# Reading a nanobody's interface with a ParE-like toxin domain

The surface covered by this nanobody (VHH) spanned an N-terminal helix, several neighbouring strands and the adjoining loops of its target, a bacterial ParE-like toxin domain-containing protein. Arginines and lysines lay there among glutamines, threonines, tyrosines and isoleucines. Every structure and binding effect described here was computed, and none was measured.

Target sequence: MHLEATQTFIRRYKKLPSDIQDRAKKALELLQSNPGHPSLGHKKMAGQRDIFDLRVSQNYRITYQKIGTTAYLRKIGTHNLLRYP

Starting nanobody: QVQLVQSGGGLVQAGGSLRLSCAASVRTVIIYDMGWYRQAPGKQRELVADINSGGNTDYADSGKGRFTISRDNAKNTVYLQMNRLKPEDTAVYYCHALGRRGTLEEAWGQGTQVTVSS

Folding the sequences together gives this model.
């Protein structure tokens, strides 16, 4: 899986505590190498045809849009981001 | 696919005000976030303000208390009211949107020069 990042993702990632940044890096590395891995907890969002969320930690998620073999990283933040993914 | 058309900007004396507008031209796109970034000569593009479709805002410290972002969802239009402008606010201001319609819908406006003279 190839990754691309939107400016929104980059901006919000840079504001996160360093431990959450590290967990996000690990989750994204796993998404690249083994996108089916159960620890990602990724799922298609209800009511959204092409947007997925994946688990970074208990409270943090990443939203991405999958197009072909590329994941376009949209946002990272607490689970409230799922209201506006 | 999404075209962002900016208006406003220009030359203003320090202490003055400007209002920037940015409209998305496509009605079938769900636009979750809209906002502005700015870039001064020799500097990196930086956030000014962002607002989601529910009205939640995110402001950069540099304009906090002086700048107000607002949004008209029916028109897919975002506004930036800039008050008490300072020479350090001089930059090109770019509209930004993050939406969704089958493909990635991150979009940027053409840029608008704002110049604040002392």
């Amino acid at each position: 899986m190839h990754l691309e990042a939107t400016q929104t993702f980059i901006r919000r990632y840079k504001k996160l505590p360093s431990d959450i940044q590290d967990r996000a890096k690990k989750a994204l590395e796993l998404l690249q190498s083994n996108p089916g891995h159960p620890s990602l907890g990724h799922k298609k969002m209800a009511g959204q045809r092409d947007i997925f969320d994946l688990r970074v930690s208990q409270n943090y998620r990443i939203t991405y849009q999958k197009i072909g073999t590329t994941a376009y990283l949209r946002k990272i933040g607490t689970h409230n981001l799922l209201r506006y993914p | 696919q999404v075209q962002l058309v900016q208006s406003g900007g220009g030359l203003v004396q320090a202490g003055g005000s400007l209002r920037l507008s940015c409209a998305a031209s496509v009605r079938t796109v769900i636009i979750y976030d809209m906002g502005w970034y700015r870039q001064a000569p020799g500097k990196q593009r930086e956030l000014v303000a962002d607002i989601n479709s529910g009205g939640n805002t995110d402001y950069a410290d540099s304009g906090k208390g002086r700048f107000t972002i607002s949004r008209d969802n029916a028109k897919n239009t975002v506004y930036l009211q800039m008050n008490r402008l300072k020479p350090e606010d001089t930059a090109v201001y770019y509209c930004h949107a993050l939406g969704r319609r089958g493909t990635l819908e991150e979009a940027w406006g053409q840029g608008t020069q704002v110049t604040v003279s002392s």

Each mutant was made from, and compared with, the best design so far, called the baseline. All replacements were in the binder, whose three variable loops are called CDR1, CDR2 and CDR3.

## Mutant 1

The replacements were Tyr32Asp, Asp58Glu, His96Glu and Arg100Thr. In CDR1, Tyr32 had hydrogen-bonded to target Gln48 and rested against Tyr84 and Pro85. In CDR2, Asp58 had formed salt bridges with target Arg11 and Lys15. In CDR3, His96 had grazed target Gln7 and Thr8, while Arg100 had engaged target Gln48, Asp50 and Ile51.

The set was predicted to diminish binding and was dropped. No reliable binding arrangement emerged, so the cause remained unclear.

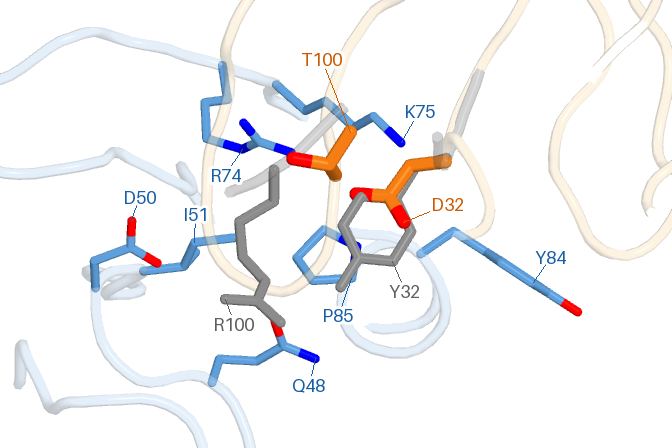
Tyr32Asp and Arg100Thr are overlaid on the baseline pose near target Gln48, Asp50 and Tyr84, with old side chains gray, new ones orange and target residues blue. The close-ups each come from a single predicted structure, whose polar contacts are dashed; a bond that most other predictions lack is treated as absent in the text.

## Mutant 2

This mutant combined Tyr32Trp, Asp33Tyr, Arg100Pro and Gly102Asp. Tyr32 and Arg100 had both hydrogen-bonded to target Gln48, Asp33 had paired with target Arg12 and Lys75, and Gly102 had made a backbone hydrogen bond to target Gln65.

It was expected to be a weaker binder and was discarded. Its placement was uncertain, though losing an acid beside basic residues may have contributed.

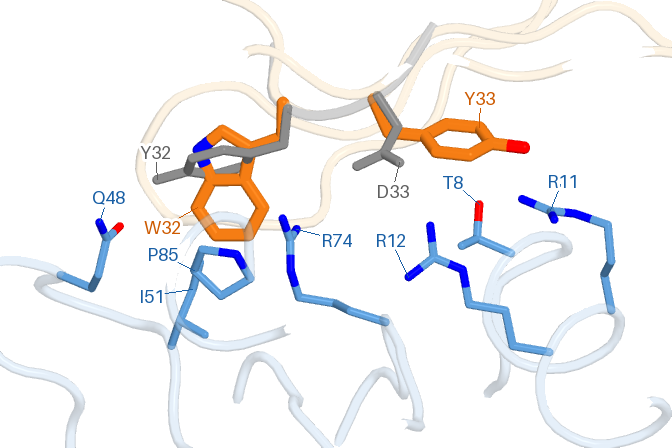
Tyr32Trp and Asp33Tyr are overlaid on the baseline pose near target Arg12, Gln48 and Arg74.

## Mutant 3

Tyr32Thr and Asp33Leu came with Ser53Thr and Gly54Ile. Tyr32 and Ser53 had leaned on target Tyr84, which Gly54 only brushed, and Asp33 had paired with target Arg12 and Lys75.

The combination was predicted to be harmful, leaving the starting design as baseline. New contacts could not be assigned, but leucine has no charge with which to preserve aspartate's salt bridges.

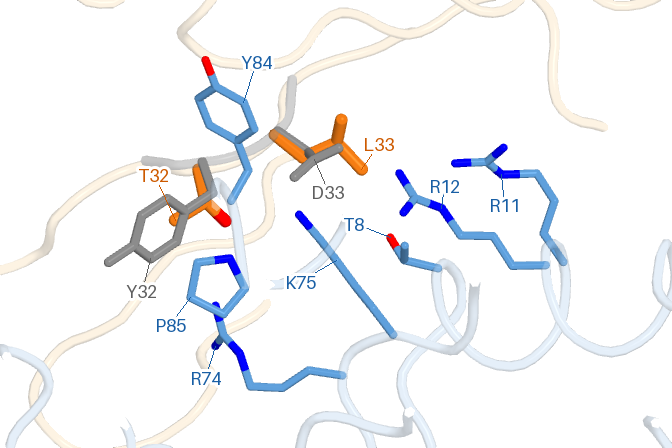
Tyr32Thr and Asp33Leu are superimposed on the baseline pose beside target Arg12, Lys75 and Tyr84.

## Mutant 4

Here the replacements were Tyr32Asp, Asp33Glu and Arg101Gly. Tyr32 had contacted target Gln48, Tyr84 and Pro85, Asp33 had paired with target Arg12 and Lys75, and Arg101 in CDR3 had lacked a consistent partner.

Together they were predicted to boost binding, and this mutant became the baseline. Asp32 formed a salt bridge with target Arg74. Glu33 paired with target Arg11 and Arg12, hydrogen-bonded to Thr8 and lay against Lys75. Gly101 made a backbone hydrogen bond to target Gln65. Better charge matching probably helped, even though binder Arg100 now sat near the similarly charged target Arg74, but no single replacement could be credited.

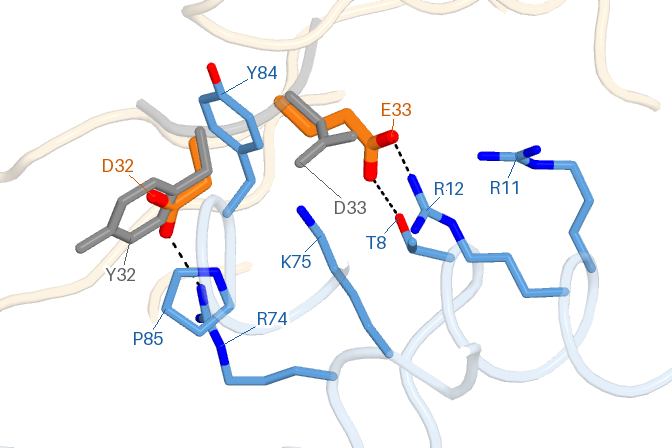
Asp33Glu and Tyr32Asp appear with target Thr8, Arg11, Arg12 and Arg74.

## Mutant 5

Asp32Asn, Asp50Tyr, Leu98Glu and Glu105Ser were made together. Asp32 had paired with target Arg74, and the binder's Asp50, in CDR2, with target Arg11. In CDR3, Leu98 had nestled among target Thr6, Thr8, Arg74 and Lys75, while Glu105 had skimmed target Gln65.

A much weaker binder was expected, and the baseline stood. No dependable pose was found. Removing salt bridges while putting a charge into a packed site was plausibly costly.

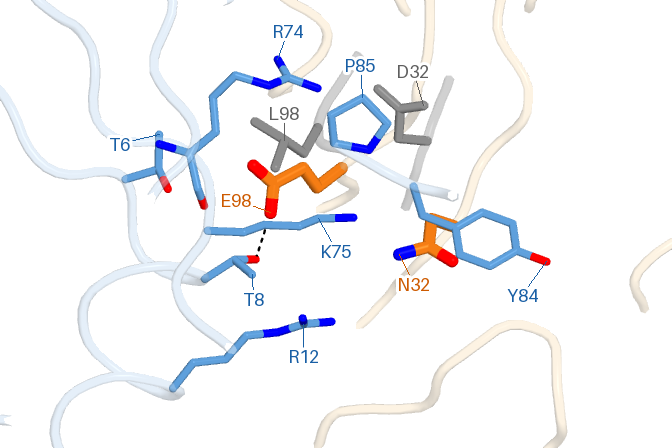
Leu98Glu and Asp32Asn are shown with target Thr6, Thr8, Arg74 and Lys75.

## Mutant 6

Gly54Arg alone changed a CDR2 residue that had scarcely reached target Tyr84.

It was predicted to be harmless, leaving binding about the same, and was not kept. Arg54 lay against target Tyr84 and hydrogen-bonded to it, but binder Asn52 lost its packing there. Gains and losses across the interface may have cancelled.

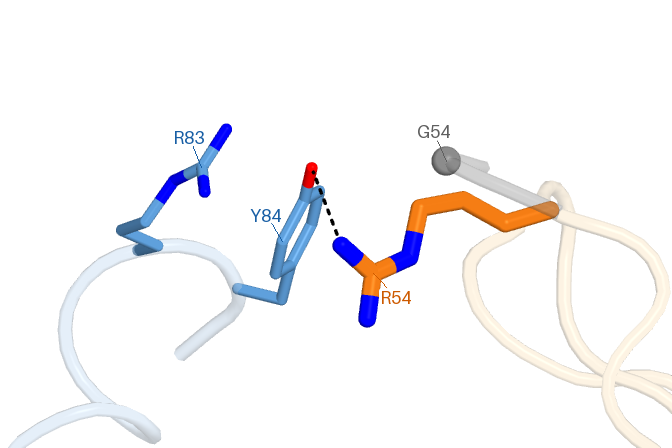
Gly54Arg is shown beside target Arg83 and Tyr84.

## Mutant 7

This mutant carried Asn52His, Gly99Ala and Gly101Val. Asn52 in CDR2 had rested on target Tyr84, while Gly99 and Gly101 had made backbone hydrogen bonds to target Arg74 and Gln65, respectively.

The trio was predicted to diminish binding sharply and was rejected. Its contacts could not be modelled with confidence. Glycine permits backbone shapes that other residues resist, so the added side chains may have distorted CDR3.

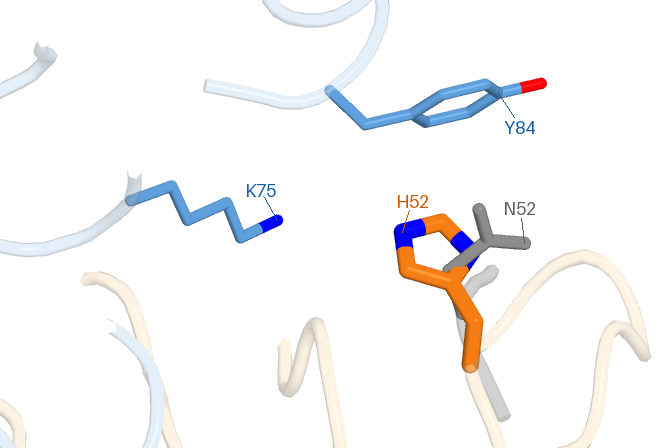
Asn52His appears with target Lys75 and Tyr84.

## Mutant 8

The replacements were Glu33Gln, Asp58Lys, Leu104His and Glu106Thr. Glu33 and Asp58 had between them paired with target Arg11, Arg12 and Lys15. In CDR3, Leu104 had touched target Tyr72, and Glu106 had lain on target Thr6 and hydrogen-bonded to the backbone of Gln7.

These changes were predicted to be very harmful, and none was retained. With no trustworthy pose, one plausible reading was that the basic helix had lost acidic partners and now repelled Lys58.

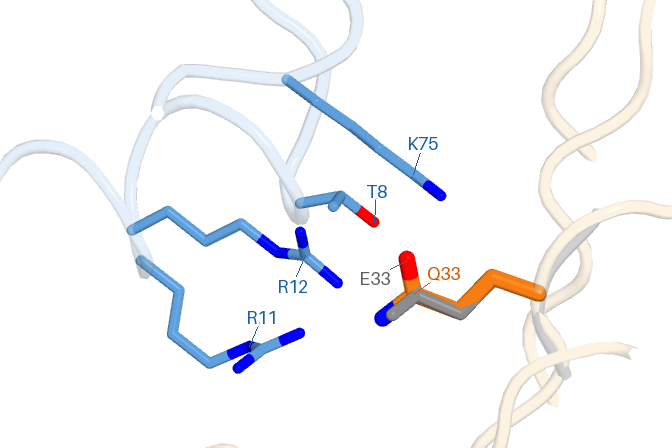
Glu33Gln is overlaid on the baseline pose near target Thr8, Arg11, Arg12 and Lys75.

## Mutant 9

Glu33His was joined by Gly99Glu and Glu106Gln. Glu33 had paired with target Arg11 and Arg12, Gly99 had bonded to target Arg74, and Glu106 had met target Thr6 and Gln7.

The mutant was expected to be a weaker binder and was set aside. It docked differently: His33 hydrogen-bonded to target Gln7 and touched Ile10 and Lys14, Gln106 bonded to target Tyr13, and Glu99 found no lasting partner. These contacts apparently failed to make up for the original arrangement.

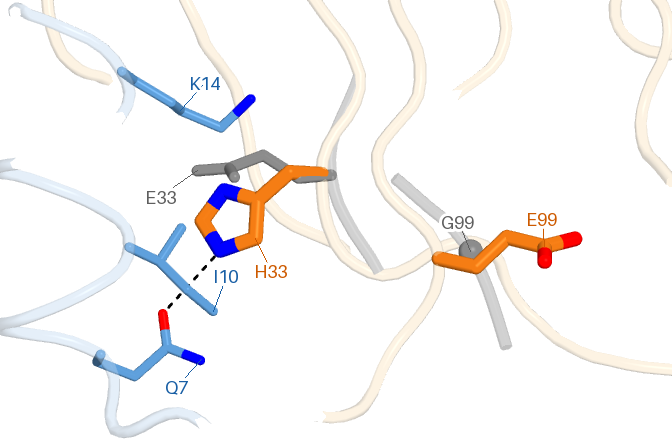
Glu33His and Gly99Glu appear near target Gln7, Ile10 and Lys14, with the baseline binder laid onto the mutant's pose.

## Mutant 10

The single replacement Glu105Ile altered a CDR3 residue that had made only glancing contact with target Gln65.

It was predicted to be helpful and entered the baseline. Ile105 settled against target Gln65, Ile67 and Tyr72, a strand patch that probably suited a hydrophobic side chain better than a charged one. Elsewhere, binder Asp32 gained a salt bridge with target Lys75. Binder Arg100 loosened its hold on target Gln48 and Ile51 but also escaped its close approach to Arg74.

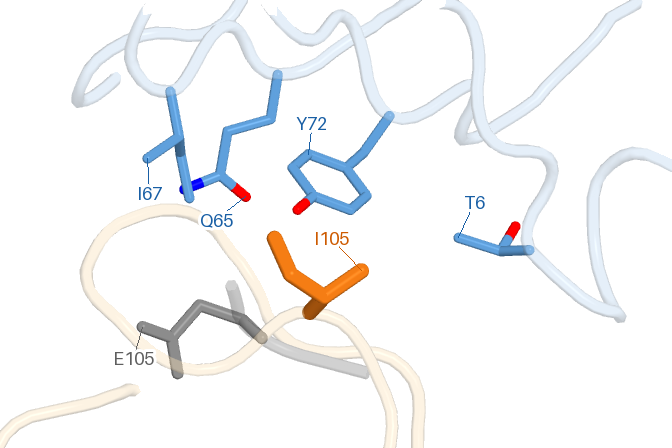
Glu105Ile is shown among target Thr6, Gln65, Ile67 and Tyr72.

## Mutant 11

Asn52Trp, Asp58Glu and Leu98Ile came together. Asn52 had by now only grazed target Tyr84, Asp58 had paired with target Arg11 and Lys15, and Leu98 had fitted among target Thr6, Thr8, Arg74 and Lys75.

They were predicted to diminish binding and were not adopted. Trp52 reached target Lys75 and Glu58 preserved the salt bridges, but Ile98 touched only the threonines. Binder Asp32 and Glu33 lost their salt bridges to target Lys75, and Glu33 also lost that to Arg12. Altered packing around target Lys75 may have unsettled this network.

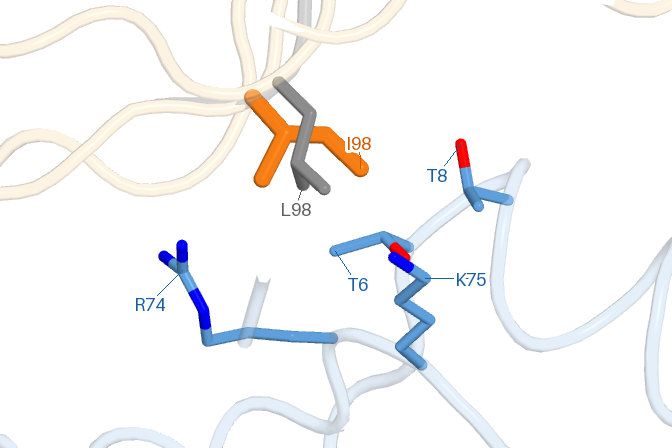
Leu98Ile appears with target Thr6, Thr8, Arg74 and Lys75.

## Mutant 12

Asp32Tyr and Glu33Asp restored the starting CDR1, alongside Asn56Ser in CDR2. Asp32 had paired with target Arg74 and Lys75, Glu33 with target Arg12 and Lys75, and Asn56 had brushed target Tyr84.

This was expected to be a far weaker binder, so the baseline held. The nanobody shifted, with Tyr32 meeting target Glu4 and Ile10, and Asp33 pairing with target Lys14. The Asp32 and Glu33 pair may therefore have anchored the pose, although Asn56Ser was not tested separately.

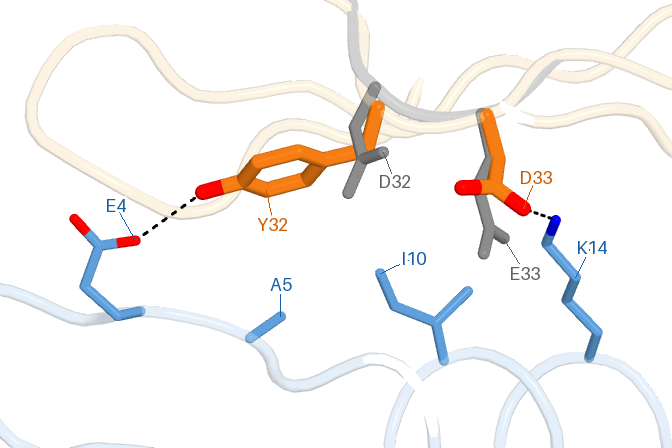
Asp32Tyr and Glu33Asp appear near target Glu4, Ile10 and Lys14, with the baseline binder laid onto the mutant's pose.

## Mutant 13

Ile105Leu exchanged the residue lying against target Gln65, Ile67 and Tyr72 for its isomer.

The swap was predicted to be harmful, and isoleucine stayed. Leu105 touched target Thr6, Gln65 and Tyr72 but missed Ile67. Binder Gly102 lost its bond to target Gln65, and binder Asp32 its salt bridge to target Lys75. Side-chain branching thus seemed to matter as well as hydrophobicity.

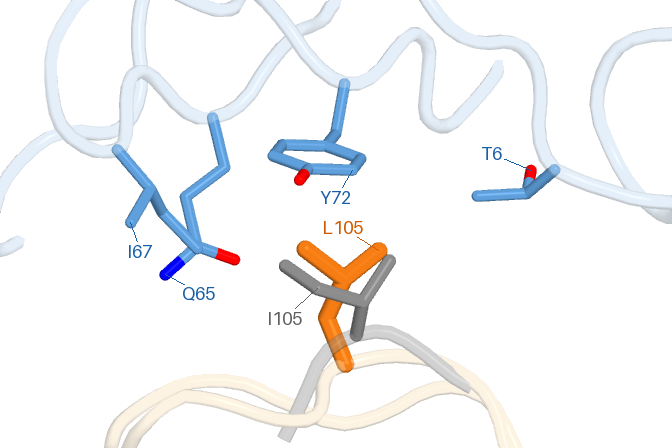
Ile105Leu is shown with target Thr6, Gln65, Ile67 and Tyr72.

## Mutant 14

Asn52Asp placed a charge on a CDR2 position that had lightly touched target Tyr84.

It was predicted to diminish binding and was dropped. Asp52 had no stable target contact, and the small shifts elsewhere offered no clear explanation. An unpaired acid may have paid a cost for shedding water without gaining a salt bridge.

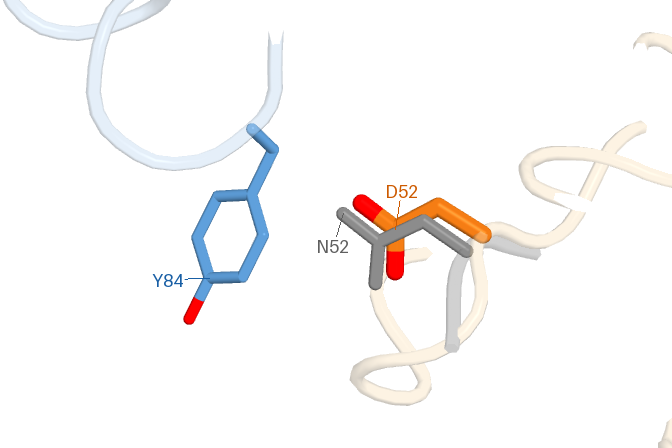
Asn52Asp is shown beside target Tyr84.

## Mutant 15

This mutant combined Val29Ser, Gly54Arg, Arg100Lys and Gly102Asn. Val29 in CDR1 had lacked a regular partner, Gly54 had grazed target Tyr84, Arg100 had skimmed target Gln48, Ile51 and Arg74, and Gly102 had bonded to target Gln65.

It was expected to be a stronger binder and became the baseline. Arg54 rested on target Tyr84, while Ser29, Lys100 and Asn102 behaved much like their predecessors. Binder Glu33 regained a hydrogen bond to target Thr8 but lost its salt bridge to Lys75. The contacts did not readily explain the gain, especially as Gly54Arg alone had been neutral on an earlier baseline.

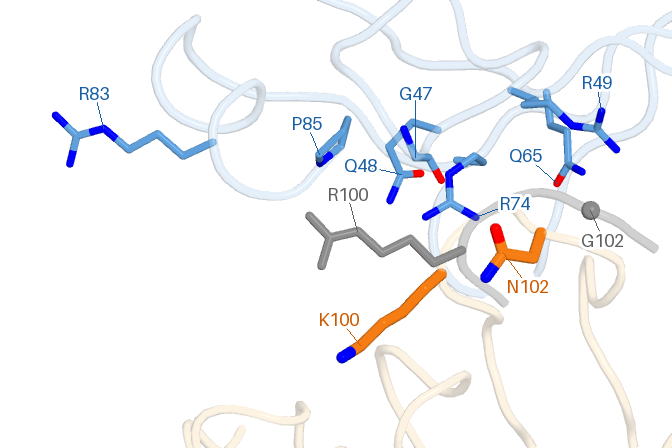
Arg100Lys and Gly102Asn appear with target Gln48, Gln65 and Arg74.

## Mutant 16

The replacements were Glu33Asp, Asp58Arg, Leu98Phe and Gly101Leu. Glu33 had engaged target Thr8, Arg11 and Arg12, and Asp58 target Arg11 and Lys15. Leu98 had lain on target Thr6 and Thr8, and Gly101 had bonded to target Gln65.

The set was predicted to be severely harmful and was discarded. No convincing pose emerged. Repulsion between Arg58 and the target helix, or crowding in CDR3, could have been responsible.

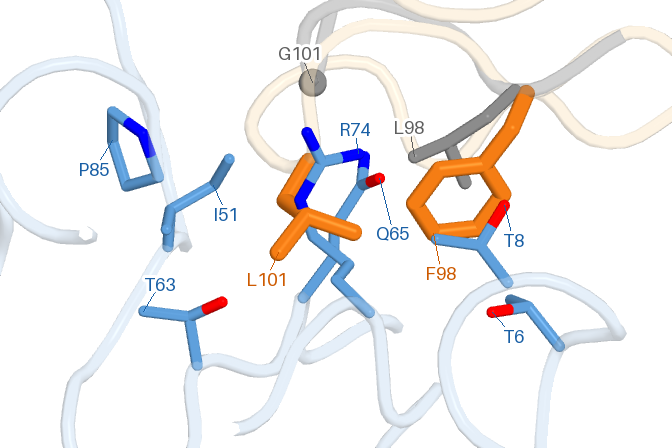
Gly101Leu and Leu98Phe are overlaid on the baseline pose near target Thr6, Thr8, Gln65 and Arg74.

## What this target wanted from a binder

Mutant 15 was the best design overall, expected to be a far stronger binder than the starting nanobody. It carried Val29Ser, Tyr32Asp, Asp33Glu, Gly54Arg, Arg100Lys, Arg101Gly, Gly102Asn and Glu105Ile, and its interface was modelled with confidence.

Final sequence: QVQLVQSGGGLVQAGGSLRLSCAASVRTSIIDEMGWYRQAPGKQRELVADINSRGNTDYADSGKGRFTISRDNAKNTVYLQMNRLKPEDTAVYYCHALGKGNTLIEAWGQGTQVTVSS

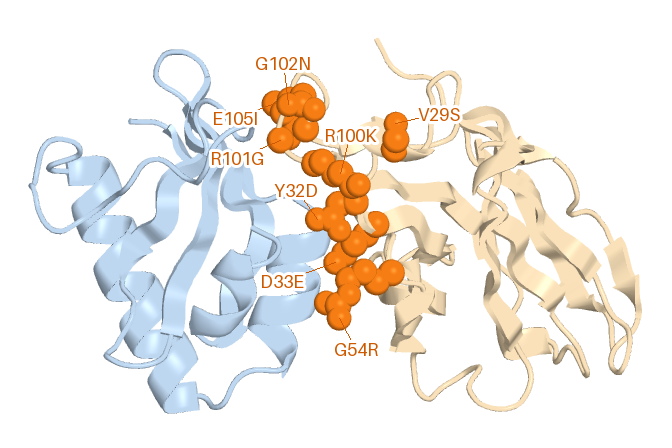
The whole final complex is shown with the target pale blue, the binder pale orange and side chains that differ from the start as orange spheres.

The predictions favored acids placed directly opposite the target's basic residues: binder Asp32 facing Arg74 and Lys75, Glu33 facing Arg11 and Arg12, Asp50 facing Arg11, and Asp58 facing Arg11 and Lys15. The binder's framework residues Tyr37, Leu47 and Trp108 added bulky packing around target Gln7 and Arg11.

In CDR3, they favored Leu98 against target Thr6 and Thr8, Glu106 at target Thr6 and Gln7, and glycines at 99 and 101 making backbone hydrogen bonds to target Arg74 and Gln65. The clearest single preference was at position 105, where isoleucine, against target Ile67 and Tyr72, outperformed both glutamate and leucine.

They disfavored an unpaired aspartate at binder position 52. Mutants that removed the acid at 33, put a positive charge at 58, replaced Leu98, or enlarged Gly99 or Gly101 were also predicted to bind more weakly, although those warnings came only from combined replacements.